The target is a DUF1330 domain-containing protein from Paenibacillus.

Target sequence: MYICFAEYCITPEHRQAYLAYSAQVARQGESAPTIYEGTDQPNVFVELWTAPTEAEAEVIKQERLSEQSPWHRIKEWVEGGEAKVHVWTFRPISSAIPE

Starting nanobody sequence, numbered sequentially along the chain: QVQLQESGGGLVQAGGSLRLSCAASGRTFDQYPMGWYRQAPGKEREFVATIFSRGWAYYADSVKGRFTISRDNAKNTVYLQMNSLKPEDTAVYYCAATGLSEGQSRNVQGLNPNYWGQGTQVTVSS

The two are predicted to dock like this:
Amino acid sequence: MYICFAEYCITPEHRQAYLAYSAQVARQGESAPTIYEGTDQPNVFVELWTAPTEAEAEVIKQERLSEQSPWHRIKEWVEGGEAKVHVWTFRPISSAIPE
Amino acid sequence: QVQLQESGGGLVQAGGSLRLSCAASGRTFDQYPMGWYRQAPGKEREFVATIFSRGWAYYADSVKGRFTISRDNAKNTVYLQMNSLKPEDTAVYYCAATGLSEGQSRNVQGLNPNYWGQGTQVTVSS
């Protein structure tokens, strides 16, 4: 599985608004991301989006960065604003498969 | 190549409803953002709605609450349910898709469609 990874820090004053909004938005779509918070880093959140292909992971990234995405609005609560919303795609690294 | 074919346009009275369909062909097409645009005579093409690959939707202010975009990825089809139609909704409606092909803007915060259908006419009479 490929992933699209979105990472940001939510200002403490907006934590509850962020949690409520992200839960609401997740219910409006299909295959919502799993969201994690840093164990040593309060208010640092990671969205983990999974995709079966690299092309689909890249589509998710482009959609996540779109101003039309309801997930894009989260920047309003991010410390440092939109510039501090980091979005990347990753390929799986499996054990070597004999060729 | 991605090809888009709209259907479901027609003549309807103000206050009425109409459902547009867009059939798409292409192996990865059902995983791309899709949208509807419209162009009235003498006006520039304008945005109506977008639906993302995972089902989140975004609407122009002029149609919020009246129009609903949806997709059926199994059928490679996108729909636009138009309710409470007004004469101002009269236009040619175009289905559009944003592919990750050459020419895709990667730095734009919005989606820029690069595949278009032929259009279907919607006429709302008073």
């Amino acid at each position: 599985m490929y992933i699209c990874f979105a990472e940001y820090c939510i200002t403490p004053e907006h934590r509850q608004a962020y949690l409520a909004y992200s839960a609401q938005v997740a219910r409006q779509g299909e295959s919502a991301p799993t969201i994690y918070e840093g164990t040593d880093q309060p208010n640092v959140f990671v969205e983990l989006w999974t995709a079966p292909t690299e092309a689909e992971a890249e589509v998710i990234k482009q959609e996540r960065l779109s101003e039309q995405s309801p997930w894009h609005r989260i920047k309003e609560w991010v410390e440092g604003g939109e510039a501090k919303v980091h979005v990347w795609t990753f390929r799986p690294i499996s054990s070597a498969i004999p060729e | 190549q991605v090809q888009l074919q709209e259907s479901g346009g027609g003549l309807v009275q103000a206050g009425g409803s109409l459902r547009l369909s867009c059939a798409a062909s292409g192996r990865t097409f059902d995983q791309y953002p899709m949208g509807w645009y419209r162009q009235a005579p003498g006006k520039e093409r304008e945005f109506v709605a977008t639906i993302f690959s995972r089902g989140w939707a975004y609407y122009a202010d002029s149609v919020k609450g009246r129009f609903t975009i949806s997709r059926d990825n199994a059928k490679n089809t996108v729909y636009l349910q138009m309710n409470s139609l007004k004469p101002e909704d009269t236009a040619v409606y175009y289905c559009a898709a944003t592919g990750l092909s050459e020419g895709q803007s990667r730095n734009v915060q919005g989606l820029n469609p690069n595949y278009w259908g032929q259009g279907t006419q919607v006429t709302v009479s008073s």

All structures and binding effects described here are predicted by computation, not measured.

## Step 1: Positions 30 and 109

The Asp30→Arg, Gln109→Leu variant is predicted to engage the target more strongly than the starting design does. In the binder's CDR3, Gln109 lies against target Glu67, whereas the leucine settles against Gln62 and Glu63, and binder Leu100 loses its contact with Gln62. Position 30, in CDR1, has no steady partner before or after. Neither substitution can be credited alone, and both pass into the running best.

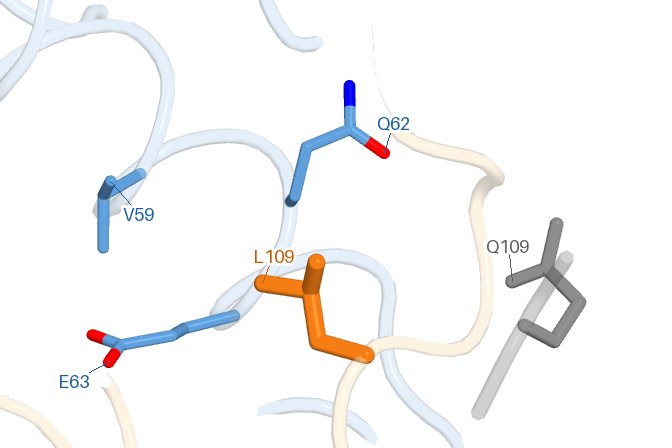
Gln109→Leu is shown near target Val59, Gln62 and Glu63, with the old side chain gray, the new one orange and target residues blue. Throughout, dashed lines are the polar contacts of just the one model drawn; a bond that most other predictions lack is treated as absent in the text.

## Step 2: Positions 53 and 110

The binder is altered by Ser53→Lys and Gly110→Thr. Its predicted grip is greatly loosened, and no reliable binding pose emerges. Ser53, in CDR2, hydrogen-bonds to target Glu63 through both backbone and side chain, while Gly110 in CDR3 makes no lasting contact. Lysine complements the glutamate's charge but may be too long for the serine's place. Both substitutions are dropped.

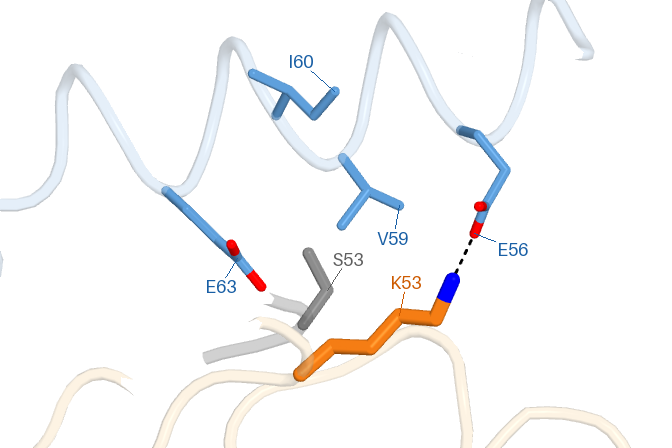
Ser53→Lys is shown among target Glu56, Val59, Ile60 and Glu63.

## Step 3: Positions 33 and 109

Judged against the running best, the Pro33→Tyr, Leu109→Phe variant's predicted hold is far looser. Beforehand, Pro33 in CDR1 only grazes target Val59 and Glu63, and Leu109 rests on Gln62 and Glu63. The variant cannot be placed with confidence. Two aromatic rings may crowd this target helix, though either alone could be responsible, and neither is kept.

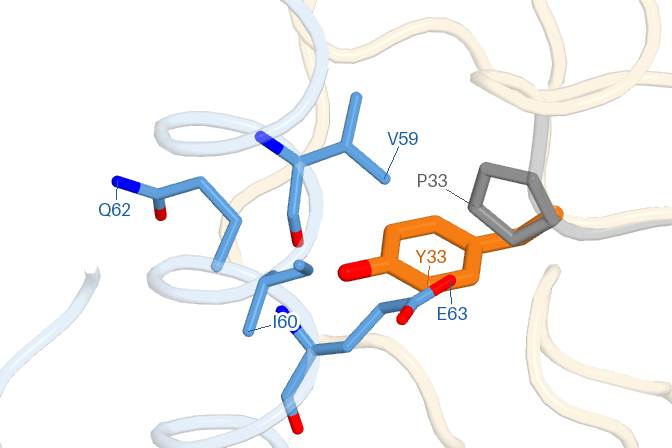
Pro33→Tyr is overlaid on the earlier pose beside target Val59, Ile60, Gln62 and Glu63.

## Step 4: Position 53

According to the structural model, Ser53→Arg sharply decreases binding. A complex with serine hydrogen-bonded to target Glu63 gives way to one with no dependable pose. This single substitution suggests that lysine could have been enough to cause the loss in step 2: fit seems to matter more here than opposite charge. Ser53 stays.

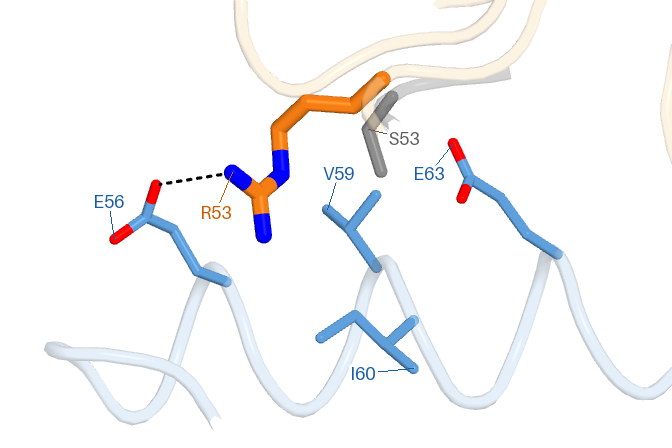
Ser53→Arg is shown with target Glu56, Val59, Ile60 and Glu63.

## Step 5: Position 33

The Pro33→Ile variant is expected to engage the target less strongly than the running best does. Isoleucine packs against target Glu63, which proline only brushes. Binder Arg30 also gains a salt bridge to target Glu56, and Leu100 regains Gln62. These apparent gains do not explain the decline, and the isoleucine is set aside.

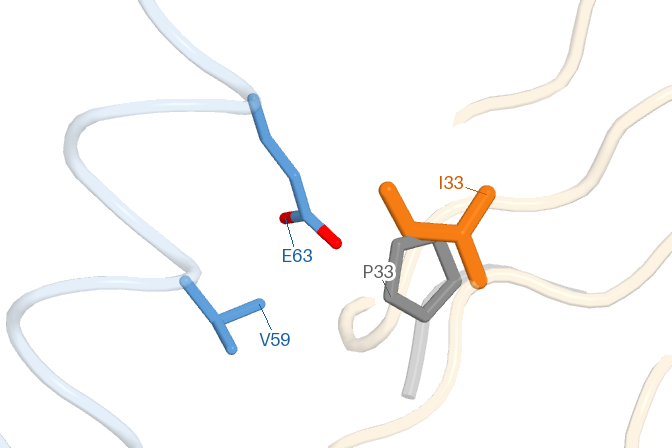
Pro33→Ile is shown beside target Val59 and Glu63.

## Step 6: Positions 53 and 111

The binder receives Ser53→Asp and Leu111→Asp, and its modelled grip is severely loosened. Ser53's bonds to target Glu63 and the light touch of CDR3 Leu111 on target Gln68 give way to an uncertain pose. Aspartate at 53 would face another carboxylate, so repulsion is plausible, although the two substitutions cannot be separated. The running best is unchanged.

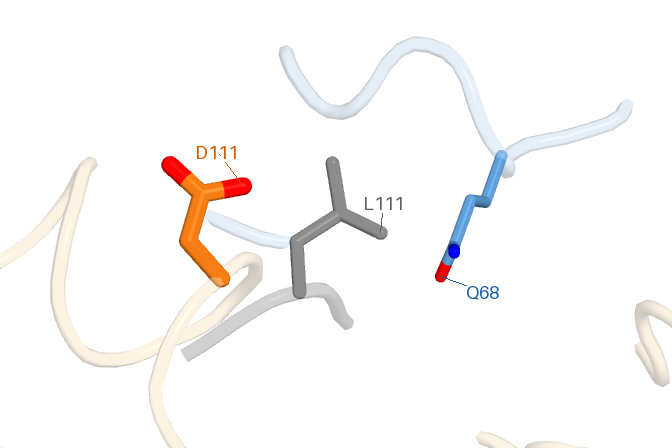
Leu111→Asp is overlaid on the earlier pose near target Gln68.

## Step 7: Position 56

Compared with the running best, the Trp56→Asn variant has a far looser computed hold. This CDR2 tryptophan hydrogen-bonds to the backbone of target Val25 and nestles among Val25, Ala26, Gln28, Gly29, Ala32, Trp49, Pro70 and Trp71. Asparagine can also donate a hydrogen bond, but presumably cannot fill this largely nonpolar pocket. No trustworthy pose remains, and Trp56 is retained.

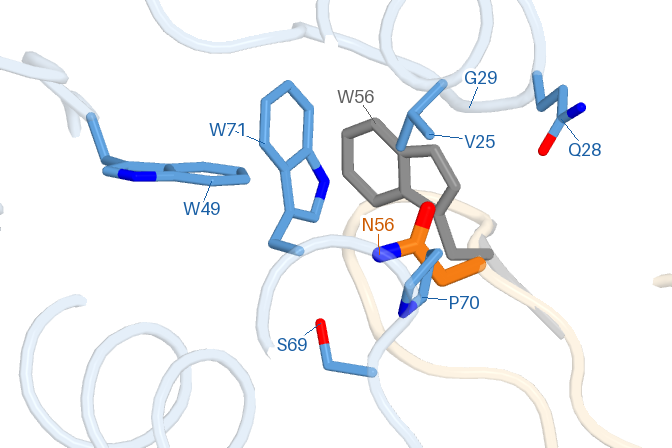
Trp56→Asn is overlaid on the earlier pose among target residues including Val25, Trp49, Pro70 and Trp71.

## Step 8: Positions 50 and 100

In the model, Thr50→Leu with Leu100→Ser leaves binding about the same. In CDR2, Thr50's hydrogen bond to target Gln68 becomes a faint touch. In CDR3, serine gives up Leu100's packing on target Glu58 and Val59, while binder Phe52 gains contact with target Ser66. The lost contacts may be dispensable, or the effects may offset each other. The pair is not adopted.

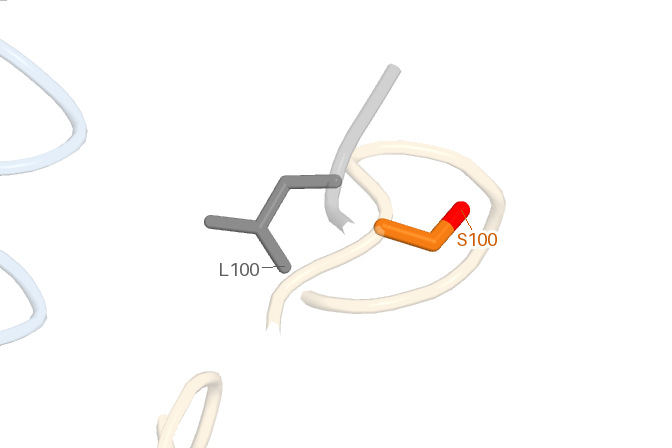
Leu100→Ser is shown with no target residue near enough to draw.

## Step 9: Position 52

The Phe52→Gly variant is predicted to engage the target much less strongly than the running best does. The CDR2 phenyl ring spans target Glu63, Gln68 and Ser69, and without it the binder finds no convincing placement. Glycine removes that packing surface and may also slacken the loop carrying Ser53 and Trp56. Phe52 stays.

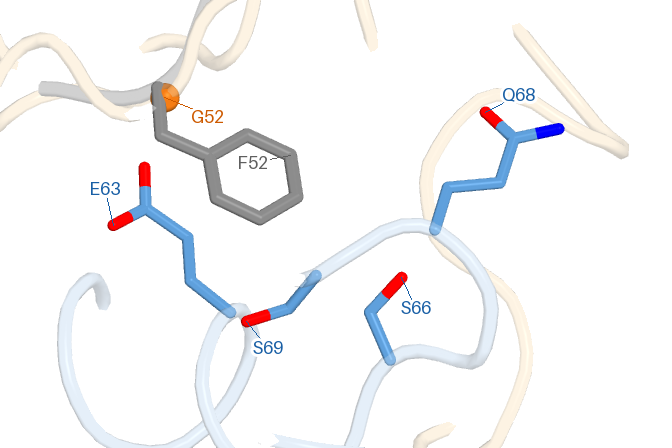
Phe52→Gly is shown with target Glu63, Ser66, Gln68 and Ser69.

## Step 10: Positions 109 and 110

The binder is altered by Leu109→Trp and Gly110→Arg, which loosens its predicted grip. Leucine's packing on target Gln62 and Glu63 becomes a glancing contact of tryptophan with Gln62 and Ser66, while Arg110 forms a salt bridge to target Glu67. The new ion pair may not repay the poorer packing or the loss of glycine's flexibility. Neither substitution is kept.

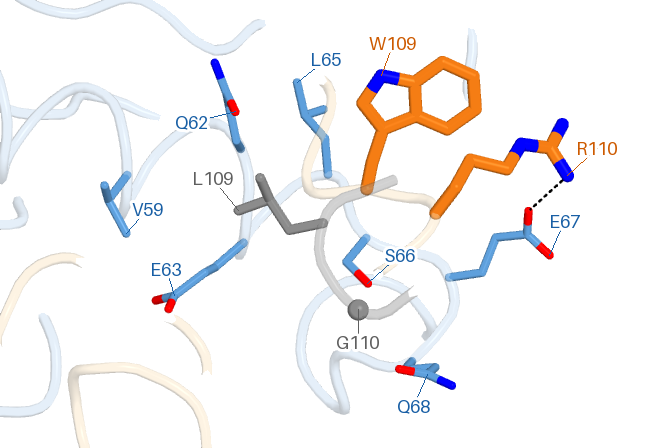
Leu109→Trp and Gly110→Arg are shown near target residues including Gln62, Glu63, Ser66 and Glu67.

## Step 11: Position 33

Judged against the running best, the Pro33→Leu variant's predicted hold is far firmer. Proline skims target Val59 and Glu63, and leucine makes no steady target contact at all. Elsewhere, binder Arg30 forms a salt bridge to target Glu56, Leu100 gains packing on Gln62 and Glu63, and Thr50 loses its hydrogen bond to Gln68.

Leucine may act indirectly, by adjusting how the binder's loops sit. However, isoleucine produces the same salt bridge and fares worse, so the contacts do not fully explain the gain. Leu33 enters the running best.

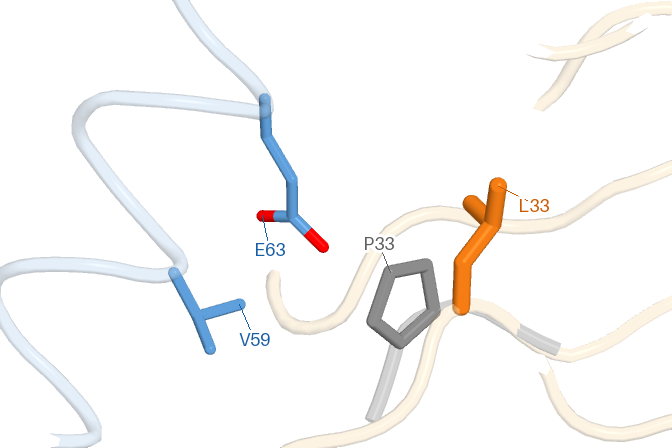
Pro33→Leu is shown beside target Val59 and Glu63.

## Step 12: Position 102

According to the structural model, Glu102→Tyr greatly decreases binding. The CDR3 glutamate sits near the like charge of target Glu58, and tyrosine replaces that apparent repulsion with packing. Binder Leu100 loses target Glu63, hinting at a shifted loop, but the size of the decline is unexplained. Glu102 remains.

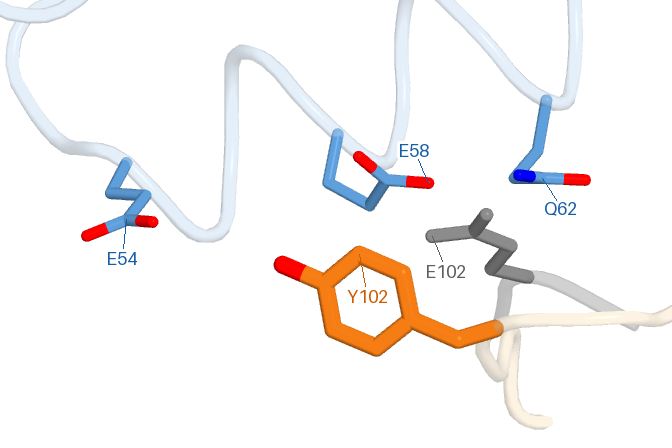
Glu102→Tyr is shown with target Glu54, Glu58 and Gln62.

## Step 13: Position 58

The binder's Tyr58→Leu variant is expected to engage the target less strongly than the running best does. Both side chains lie against target Gln68 from CDR2, and binder Arg54 gains a hydrogen bond to target Ser31. A flat aromatic ring may suit the glutamine's amide better than a branched chain does. Tyr58 is kept.

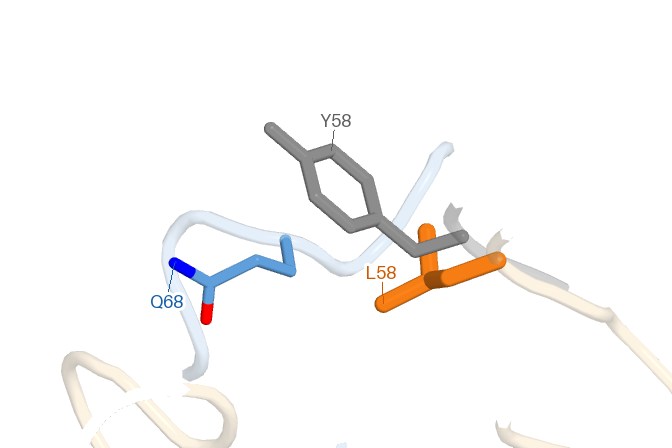
Tyr58→Leu is shown beside target Gln68.

## Step 14: Position 107

The binder takes on Asn107→Arg, and its computed grip is greatly loosened. Asn107, in CDR3, hydrogen-bonds to target Gln68. The arginine instead packs on target Glu67, pairs with its backbone and forms a salt bridge to Glu82, taking over both bonds from binder Arg106. This suggests an unfavorable shift of the loop that merely reassigns existing bonds. The variant is discarded.

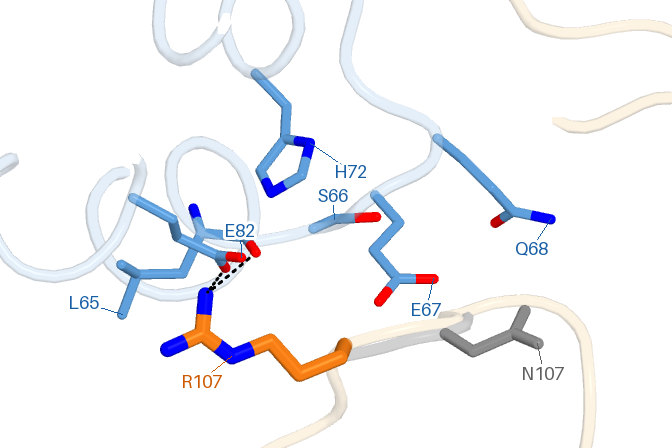
Asn107→Arg is shown near target residues including Glu67, Gln68 and Glu82.

## Step 15: Position 107

Relative to the running best, the Asn107→Met variant's modelled hold is far looser. Methionine gives up the hydrogen bond to target Gln68 and lies against Val59 and Gln62, while binder Arg106 again loses its bonds to Glu67 and Glu82. Since charged and nonpolar replacements share this effect, the short asparagine probably helps position its neighbor. Asn107 stays.

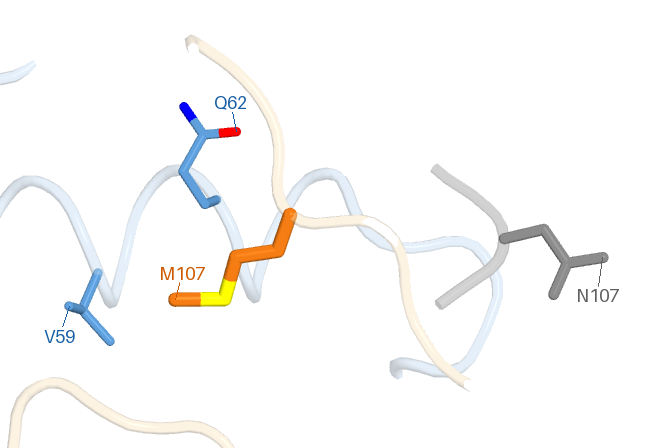
Asn107→Met is shown near target Val59 and Gln62, with the old binder overlaid on the new pose.

## Step 16: Positions 106 and 107

In the model, Arg106→His with Asn107→Lys sharply decreases binding. Arg106 packs on target Leu65 and bonds to Glu67 and Glu82, whereas histidine only brushes Gln62, Leu65 and Ser66. Lys107 inherits those bonds, but binder positions 107 to 109 lose contacts with target Gln68, and Arg30 loses its salt bridge. As in step 14, the loop appears to slip out of register. Neither substitution is retained.

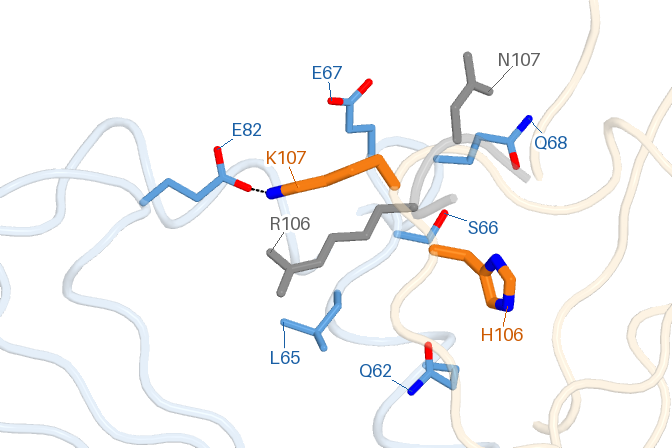
Arg106→His and Asn107→Lys are shown near target residues including Leu65, Glu67, Gln68 and Glu82.

## Step 17: Position 31

The Gln31→Leu variant is predicted to engage the target more strongly than the running best does. The CDR1 glutamine only grazes target Thr53, Ala55 and Val59, whereas leucine packs against Ala55, Glu56 and Val59. Binder Arg54 also gains a hydrogen bond to the backbone of target Ser31. A nonpolar side chain likely suits the helix's alanine and valine better than an amide does. Leu31 is carried forward.

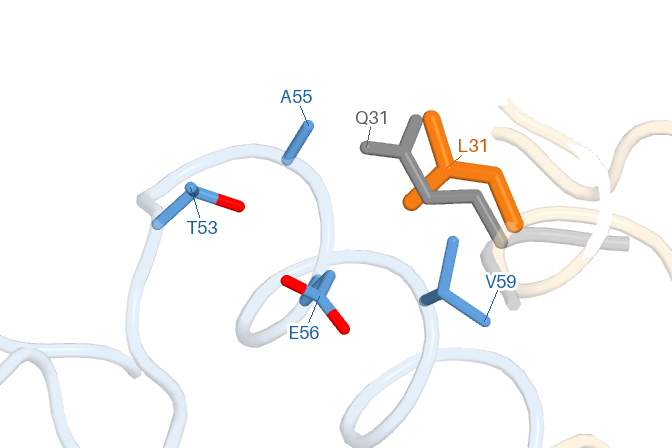
Gln31→Leu is shown with target Thr53, Ala55, Glu56 and Val59.

## Step 18: Positions 54 and 102

The binder is altered by Arg54→Val and Glu102→Gln. Its predicted grip is greatly loosened. In CDR2, valine retains backbone pairing with target Glu30 and makes backbone bonds to Ser31 and Glu63, but lacks arginine's reach to target Thr50 and Ile60. Binder Trp56 loses its bond to Val25, and Phe52 leaves Ser66 and Ser69. Gln102 only skims target Glu58 and Gln62. Displacement of CDR2 is a plausible cause, though neither substitution is isolated. Both are dropped.

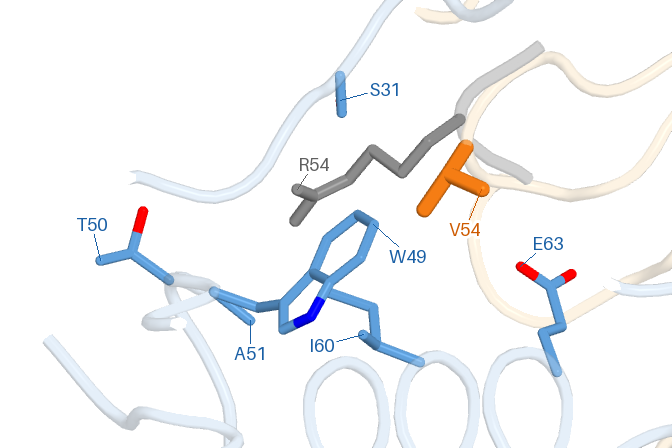
Arg54→Val is shown near target residues including Ser31, Thr50, Ile60 and Glu63.

## The resulting design

The best design overall carries Asp30→Arg, Gln31→Leu, Pro33→Leu and Gln109→Leu. It has a confidently modelled interface and is predicted to bind far better than the starting design.

Final sequence: QVQLQESGGGLVQAGGSLRLSCAASGRTFRLYLMGWYRQAPGKEREFVATIFSRGWAYYADSVKGRFTISRDNAKNTVYLQMNSLKPEDTAVYYCAATGLSEGQSRNVLGLNPNYWGQGTQVTVSS

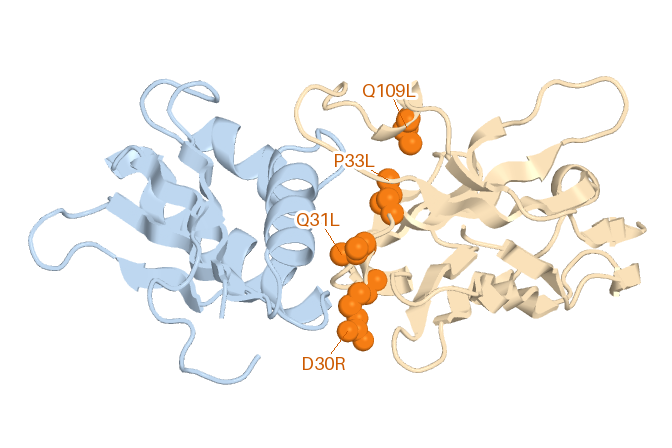
The whole complex is shown with the target pale blue, the binder pale orange and the side chains that differ from the start as orange spheres.

The predictions favor a binder anchored by CDR2: Trp56 in the pocket around target Val25 and Trp71, aromatic rings at 52 and 58 against Gln68, a small hydrogen-bonding serine at 53 facing Glu63, and probably a long arginine at 54. In CDR3, they favor Arg106 bonded to target Glu67 and Glu82, with Asn107 on Gln68. In CDR1, they favor leucine at 31 against the target helix and leucine specifically at 33, with Arg30 paired to target Glu56. Binder positions 50 and 100 appear more tolerant.

The predictions disfavor shrinking the aromatic anchors, putting charged residues at 53, lengthening the side chain at 107 and placing tyrosine at 102. Although this site is rich in glutamate, a new salt bridge does not by itself improve predicted binding, especially when it displaces contacts already in place.